A tryptophan on one of the target's helices marked the binding site, which also held several tyrosines, aliphatic side chains and charged residues. The target was an antitoxin SocA-like Panacea domain-containing protein from the Patescibacteria group, and the binder was an 86-residue helical minibinder.

Target sequence: MARPKLLSAQQVAEYFIWKAQVDGKPITNKKLQKLIYYAQAWFVALKKEKLFDEKIEAWIHGPAVREIYLEYKRFGFEPITKKIDGGTFNSISSDKIEHMENVWNVYGAYDGQYLEYLTHSEDPWKKARVGIEAHIGTDKEISIKDMFDFYSKLKLSADNVRHR

Starting binder: RRRRREERIARRLRRALARLKAALDKARAALRRVESSSSDDDDEEKQKLKEKIDRAIEPLEFKLAIQYAFLERIEERARRERRRRR

In silico complex, binder last:
């Protein structure tokens, strides 16, 4: 039985770098990491499966994928200027492209500092940090189950507002 | 100040939520009309139209949920801050 193909975190990263390139909006490593996190978290909540298999860790400055940090750390705090050819996404299913586009359209409007603040206020990151002081780094994984629980509740709350 | 930025964000979010609710209401009304039509229950064209409308609804529900979550975070913080100062 063939499972739907998972993306790599690098494919998701390249999509958002490409969107930043096309829209003329600079993207930093911090912002990129938060967009990758939200892409996974909402895909889990809405589609009940992972978008990619790499672990997301509860770093001091919010959710982060170590592989993506290592790939783009050469840009420091500056915008990522890697040129991405849009044709590289032709092999990705249209539902995953649409999902990443939706994430960009909502979260991409905000800078990395605001997105960091938002993730710090949400249960998945906070639960992974239980017992760890704010200034202490950790590689602890943010739970897929906690992502599902939290963002599914947000969806249900939004649905309930519509019915009232 | 940080509070003023959040107040501007909240106003923008309320307007966006109102537009999303209106679009979602229209899409759901269209779905109800298709479901209640008096055609035969095995009409292939009716099923294709229902699926098309359902696919259009999904991204609206996604956007609504995320923007509602933003607004709720901002308003909850504002409520807590007012309560503590008073």
């Amino acid at each position: 039985m063939a499972r739907p193909k998972l993306l790599s975190a690098q494919q998701v990263a390249e999509y958002f770098i490409w969107k930043a390139q096309v829209d003329g909006k600079p993207i930093t490593n911090k912002k990129l990491q938060k967009l990758i996190y939200y892409a996974q978290a909402w895909f889990v909540a809405l589609k009940k499966e992972k978008l990619f298999d790499e672990k997301i860790e509860a770093w001091i400055h919010g959710p982060a994928v170590r592989e993506i940090y290592l790939e783009y750390k050469r840009f420091g705090f500056e915008p990522i200027t890697k040129k991405i050819d849009g044709g590289t996404f032709n092999s990705i299913s249209s539902d995953k492209i649409e999902h990443m586009e939706n994430v960009w359209n909502v979260y991409g409007a905000y800078d990395g500092q605001y997105l960091e603040y938002l993730t710090h206020s949400e249960d998945p990151w906070k639960k992974a940090r239980v017992g760890i002081e704010a200034h202490i780094g950790t590689d602890k994984e943010i739970s897929i189950k906690d992502m599902f629980d939290f963002y599914s509740k947000l969806k249900l709350s939004a649905d309930n507002v519509r019915h009232r | 100040r940080r509070r003023r930025r959040e107040e501007r964000i909240a106003r923008r979010l309320r307007r966006a939520l109102a537009r999303l609710k209106a679009a979602l209401d229209k899409a759901r009304a269209a779905l109800r009309r298709v479901e209640s039509s008096s055609s035969d229950d095995d009409d292939e064209e009716k099923q294709k139209l229902k699926e098309k409308i359902d696919r259009a609804i999904e991204p609206l529900e996604f956007k609504l949920a995320i923007q509602y979550a933003f607004l709720e975070r901002i308003e909850e913080r504002a409520r807590r801050e007012r309560r503590r100062r008073r």

All structures and binding effects were computed, not measured. At the start, the binder's second helix laid Phe62, Ala65 and Ile66 against target Trp42, while Arg5 on its first helix paired with target Asp111. Each variant was made from the parent sequence, meaning the best binder up to that point.

## Glu58→Asp/Leu64→Gln

The model output for Glu58→Asp/Leu64→Gln was essentially unaltered binding. On the second helix, the shorter Asp58 lost the salt bridge to target Lys47, and Gln64 traded packing against target Ala158 for a light touch on Arg162. Neither original contact seemed essential, and the parent sequence stayed.

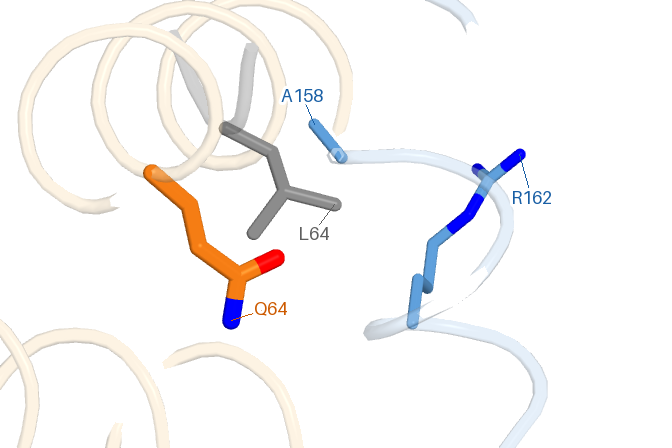
Leu64→Gln near target Ala158 and Arg162, with the old side chain gray, the new one orange and target residues blue. In every panel, a dashed line is a polar contact in that particular model; only those that persist from model to model count as bonds in the text.

## Leu24→His/Glu61→Asn

My guess from the prediction was that Leu24→His/Glu61→Asn weakened binding. Leu24, on the first helix, had grazed target Arg162, and Glu61 had sat near the like charge of target Asp159. Removing that repulsion might have helped, but the variant could not be placed reliably, leaving the loss unexplained. Both edits were dropped.

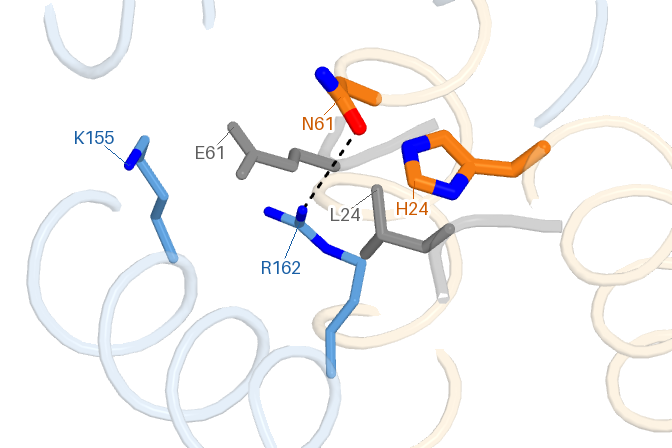
Leu24→His/Glu61→Asn with target Lys155 and Arg162.

## Ser39→Gly

With Ser39→Gly, predicted affinity stayed near that of the parent sequence. This loop position made no lasting target contact with either residue. Elsewhere, binder Arg2 and Arg5 gained packing against target Tyr117 and Tyr114 respectively, without evident benefit, and the edit was not kept.

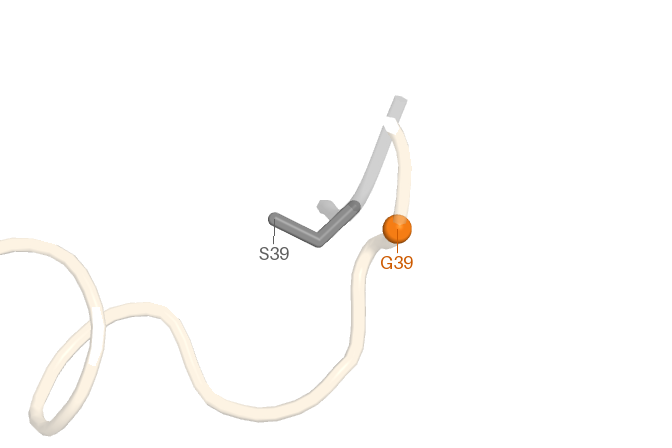
Ser39→Gly, with the old binder laid onto the new pose and no target residue near enough to draw.

## Phe62→His/Gln67→Trp

For Phe62→His/Gln67→Trp, the model reported impaired binding. Phe62 had nestled among target Trp42, Leu46, Asn102 and Val103, while Gln67 only brushed target Val106. Polar histidine may have suited that largely hydrophobic patch poorly, but with no trustworthy pose, the bulky tryptophan could not be excluded as the cause. The pair was discarded.

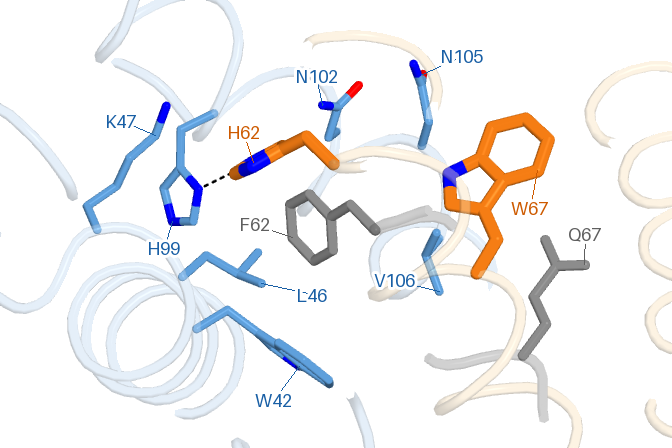
Phe62→His/Gln67→Trp with target residues including Trp42, Leu46, Asn102 and Val106.

## Arg12→Val/Lys63→Phe

My reading of the model was that Arg12→Val/Lys63→Phe weakened binding. Arg12 had just reached target Ala109, and Lys63 had lain against target Val106. A rigid ring may fit there less easily than lysine's flexible chain, though the variant's placement was too uncertain to show this. The parent sequence stood.

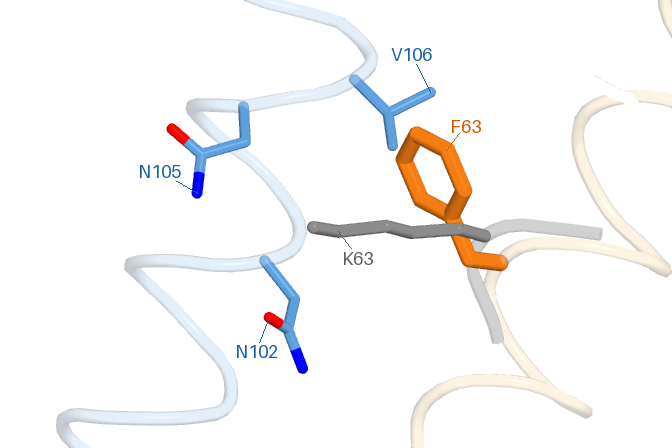
Lys63→Phe laid onto the earlier design's pose, beside target Asn102, Asn105 and Val106.

## Phe62→Leu/Tyr68→His

Predicted affinity was roughly retained with Phe62→Leu/Tyr68→His. Phe62 had occupied the patch around target Trp42, and Tyr68 had covered target Ser157, Ala158 and Val161. Leucine may have preserved some hydrophobic packing, but the lack of a dependable pose made this weak evidence of tolerance. Neither edit was carried forward.

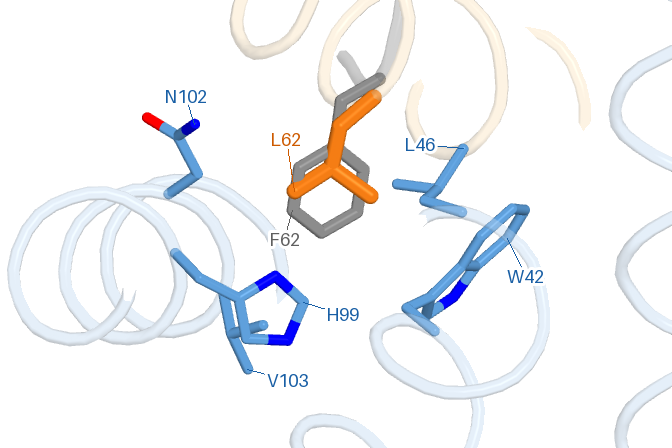
Phe62→Leu with target Trp42, Leu46, His99, Asn102 and Val103.

## Phe62→His/Ile66→Trp

Modelling of Phe62→His/Ile66→Trp indicated impaired binding. Both original residues had touched target Trp42, with Ile66 also meeting target Val106 and Tyr107. No reliable pose emerged, and the variant was set aside. A second loss with His62 cast suspicion on that residue, although tryptophan could also have overcrowded position 66.

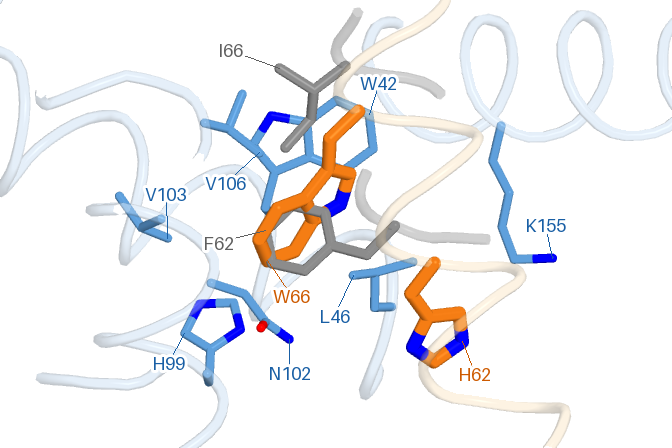
Phe62→His/Ile66→Trp with target residues including Trp42, Leu46, Val103 and Val106.

## Arg28→Glu/Glu61→Asp

My guess from the computation was that Arg28→Glu/Glu61→Asp left binding about the same. Reversing the charge at binder position 28 turned a likely repulsion from target Arg162 into a salt bridge, while Asp61 remained near the negative target Asp159. Salt bridges often gain little because water competes for both partners, which may have applied here. The edits were not adopted.

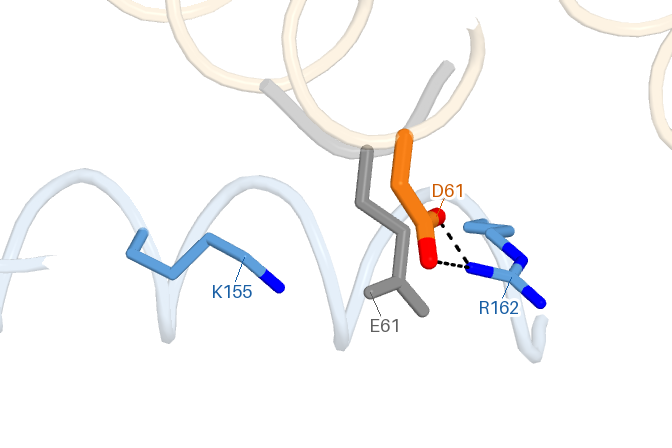
Glu61→Asp with target Lys155 and Arg162.

## Ala65→Ile/Ile66→Val

With Ala65→Ile/Ile66→Val, predicted affinity improved over the parent sequence. Ile65 kept alanine's contacts with target Trp42 and Lys155 and extended to Ala158. The smaller Val66 still met target Trp42, Val106 and Tyr107. Elsewhere, binder Arg12 gained a hydrogen bond to target Tyr110 and binder Arg2 reached target Tyr117, although binder Glu58 came near the like-charged target Glu98.

Fuller hydrophobic packing beside the tryptophan was a plausible reason for the gain, but neither edit was tested alone. This variant became the parent sequence.

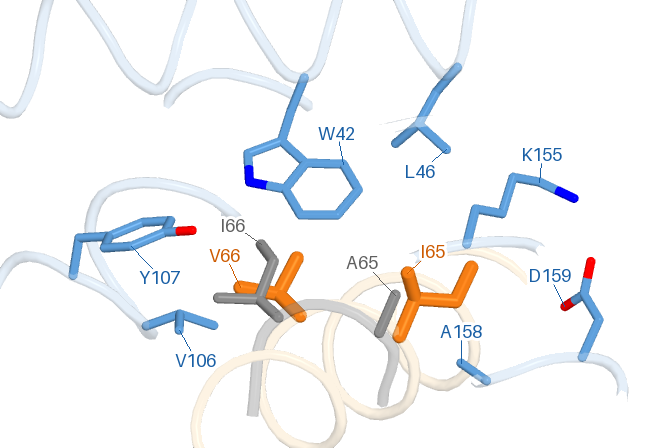
Ala65→Ile/Ile66→Val with target residues including Trp42, Val106, Tyr107, Lys155 and Ala158.

## Arg12→Tyr/Arg73→Lys

The model output for Arg12→Tyr/Arg73→Lys showed little change in binding. Tyr12 gave up the hydrogen bond to target Tyr110. Lys73 preserved the hydrogen bond to the backbone of target Ser121 but no longer leaned on Phe150. The lost contacts appeared dispensable, and the parent sequence was kept.

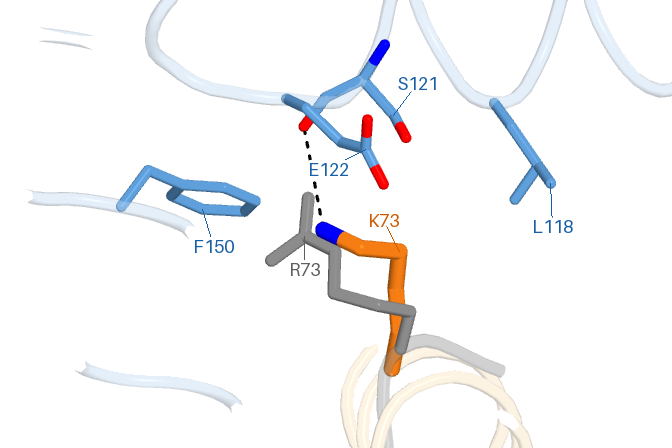
Arg73→Lys with target Leu118, Ser121, Glu122 and Phe150.

## Glu58→Asp/Lys63→Phe

Going by the prediction, I judged that Glu58→Asp/Lys63→Phe weakened binding severely. Glu58 had paired with target Lys47 while lying near Glu98, and Lys63 had skimmed target Asn105 and Val106. The variant had no credible pose and was dropped. Asp58 had been tolerated earlier, whereas Phe63 had now appeared in two losses, making it the likelier cause. Lysine's light contacts did not explain so large a fall.

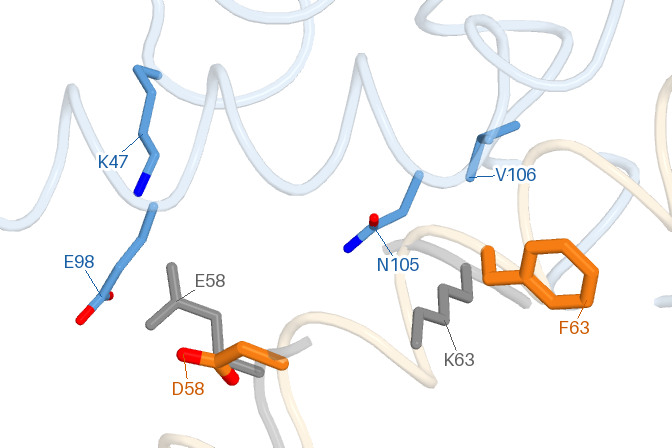
Glu58→Asp/Lys63→Phe with target Lys47, Glu98, Asn105 and Val106.

## Tyr68→Lys/Ala69→His

Computed affinity for Tyr68→Lys/Ala69→His rose above that of the parent sequence. Ala69 had touched only target Leu154, whereas histidine also packed against Phe150 and Glu122 and hydrogen-bonded to the latter. Lys68 surrendered tyrosine's packing, keeping just a glancing contact with target Val161.

Binder Ile65 gained contact with target Leu154, and binder Arg73 with target Tyr117 and Leu118, while Arg2, Glu6 and Arg12 on the first helix lost contacts with target tyrosines. Histidine's polar ring probably suited a spot that was both acidic and hydrophobic, though its effect was not isolated. Both edits were carried forward.

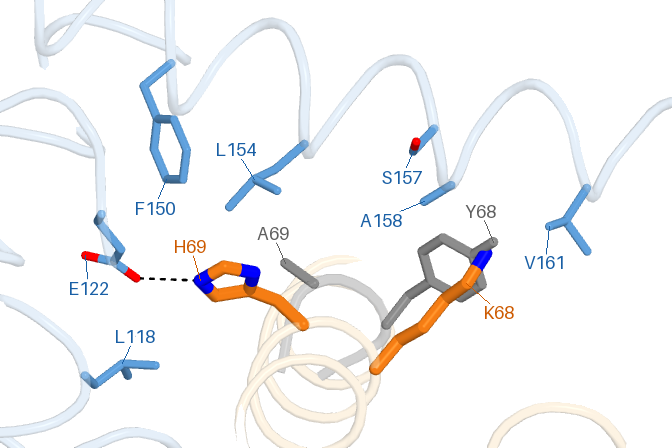
Tyr68→Lys/Ala69→His with target residues including Glu122, Phe150, Leu154 and Val161.

## Phe62→Ile/Lys63→Leu

For Phe62→Ile/Lys63→Leu, the model returned greatly impaired binding. Phe62 had spanned target Trp42, Leu46, Asn102, Val103 and Val106, with binder Lys63 also resting on that last valine. Losing the broad ring, making position 63 hydrophobic, or both could have been responsible, and no secure pose was available to decide. The parent sequence remained.

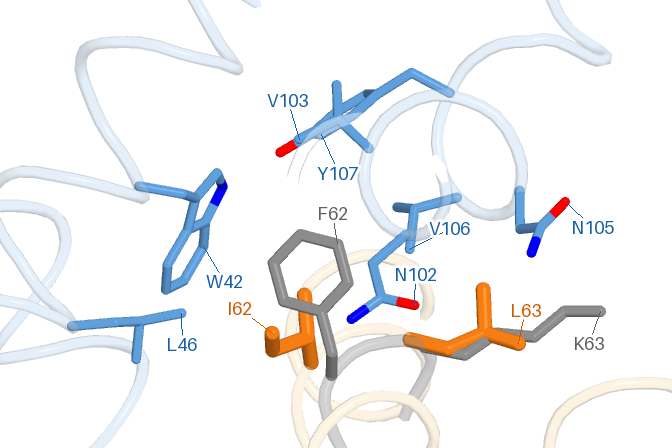
Phe62→Ile/Lys63→Leu with target residues including Trp42, Leu46, Asn105 and Val106.

## Phe70→Met

My reading of the prediction was that Phe70→Met strengthened binding greatly. In the parent sequence, Phe70 lay against target Tyr110, Tyr114 and Leu118. Methionine kept these and recovered Tyr107, which the phenylalanine had touched in the starting design. Binder Glu61 also formed a salt bridge with target Arg162, and binder Ile74 settled against target Tyr114.

A flexible, sulfur-containing chain probably fitted among the tyrosines better than a rigid ring. This lone edit accounted for the gain and entered the parent sequence.

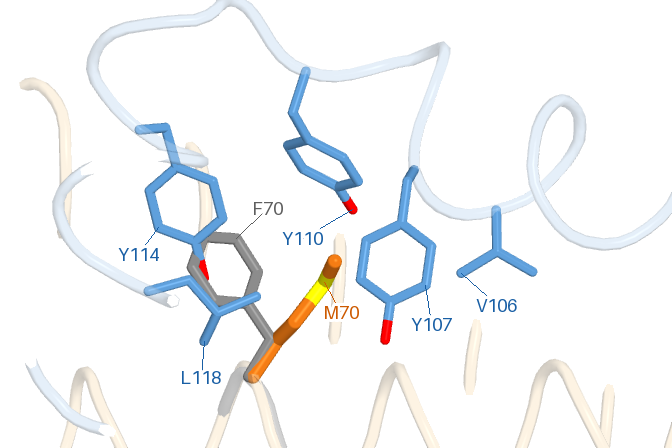
Phe70→Met with target Val106, Tyr107, Tyr110, Tyr114 and Leu118.

## Leu13→Phe

With Leu13→Phe, predicted affinity diminished versus the parent sequence. Phenylalanine packed against target Tyr110, which leucine had scarcely reached, but binder Ile9 and Ile74 both lost contact with target Tyr114. Extra bulk on the first helix may have eased the binder away from that tyrosine. The edit was rejected.

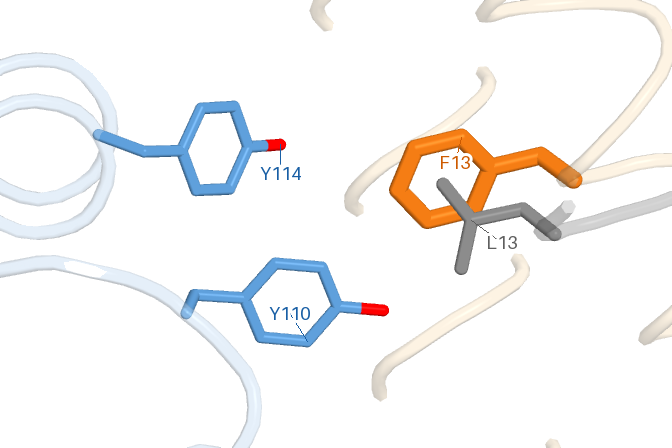
Leu13→Phe with target Tyr110 and Tyr114.

## Final design and target preferences

The best design carried Ala65→Ile/Ile66→Val/Tyr68→Lys/Ala69→His/Phe70→Met. It was predicted to bind far better than the start, with a confidently modelled interface.

Final binder: RRRRREERIARRLRRALARLKAALDKARAALRRVESSSSDDDDEEKQKLKEKIDRAIEPLEFKLIVQKHMLERIEERARRERRRRR

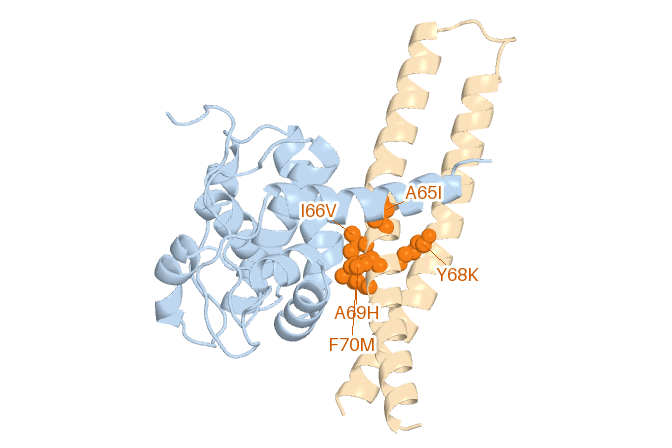
The whole final complex, with the target pale blue, the binder pale orange and side chains that differ from the start as orange spheres.

The predictions favored an interface carried by a mostly hydrophobic face of the binder's second helix. Around target Trp42, that meant phenylalanine at 62 and branched aliphatic residues at 65 and 66. Further along, they favored histidine at 69, introduced together with Lys68, to hydrogen-bond with target Glu122, and flexible methionine at 70 among the target's tyrosines. In support, binder Ile9 and Ile74 covered target Tyr114, while binder Arg5 and Glu61 paired with target Asp111 and Arg162 respectively.

The predictions disfavored phenylalanine at binder position 13. They also disfavored variants with histidine or isoleucine at 62, phenylalanine or leucine in place of Lys63, or tryptophan at 66 or 67, although these were seen only in paired edits. Overall, they rewarded close fit around the target's aromatic residues more than adjustments to charge pairs.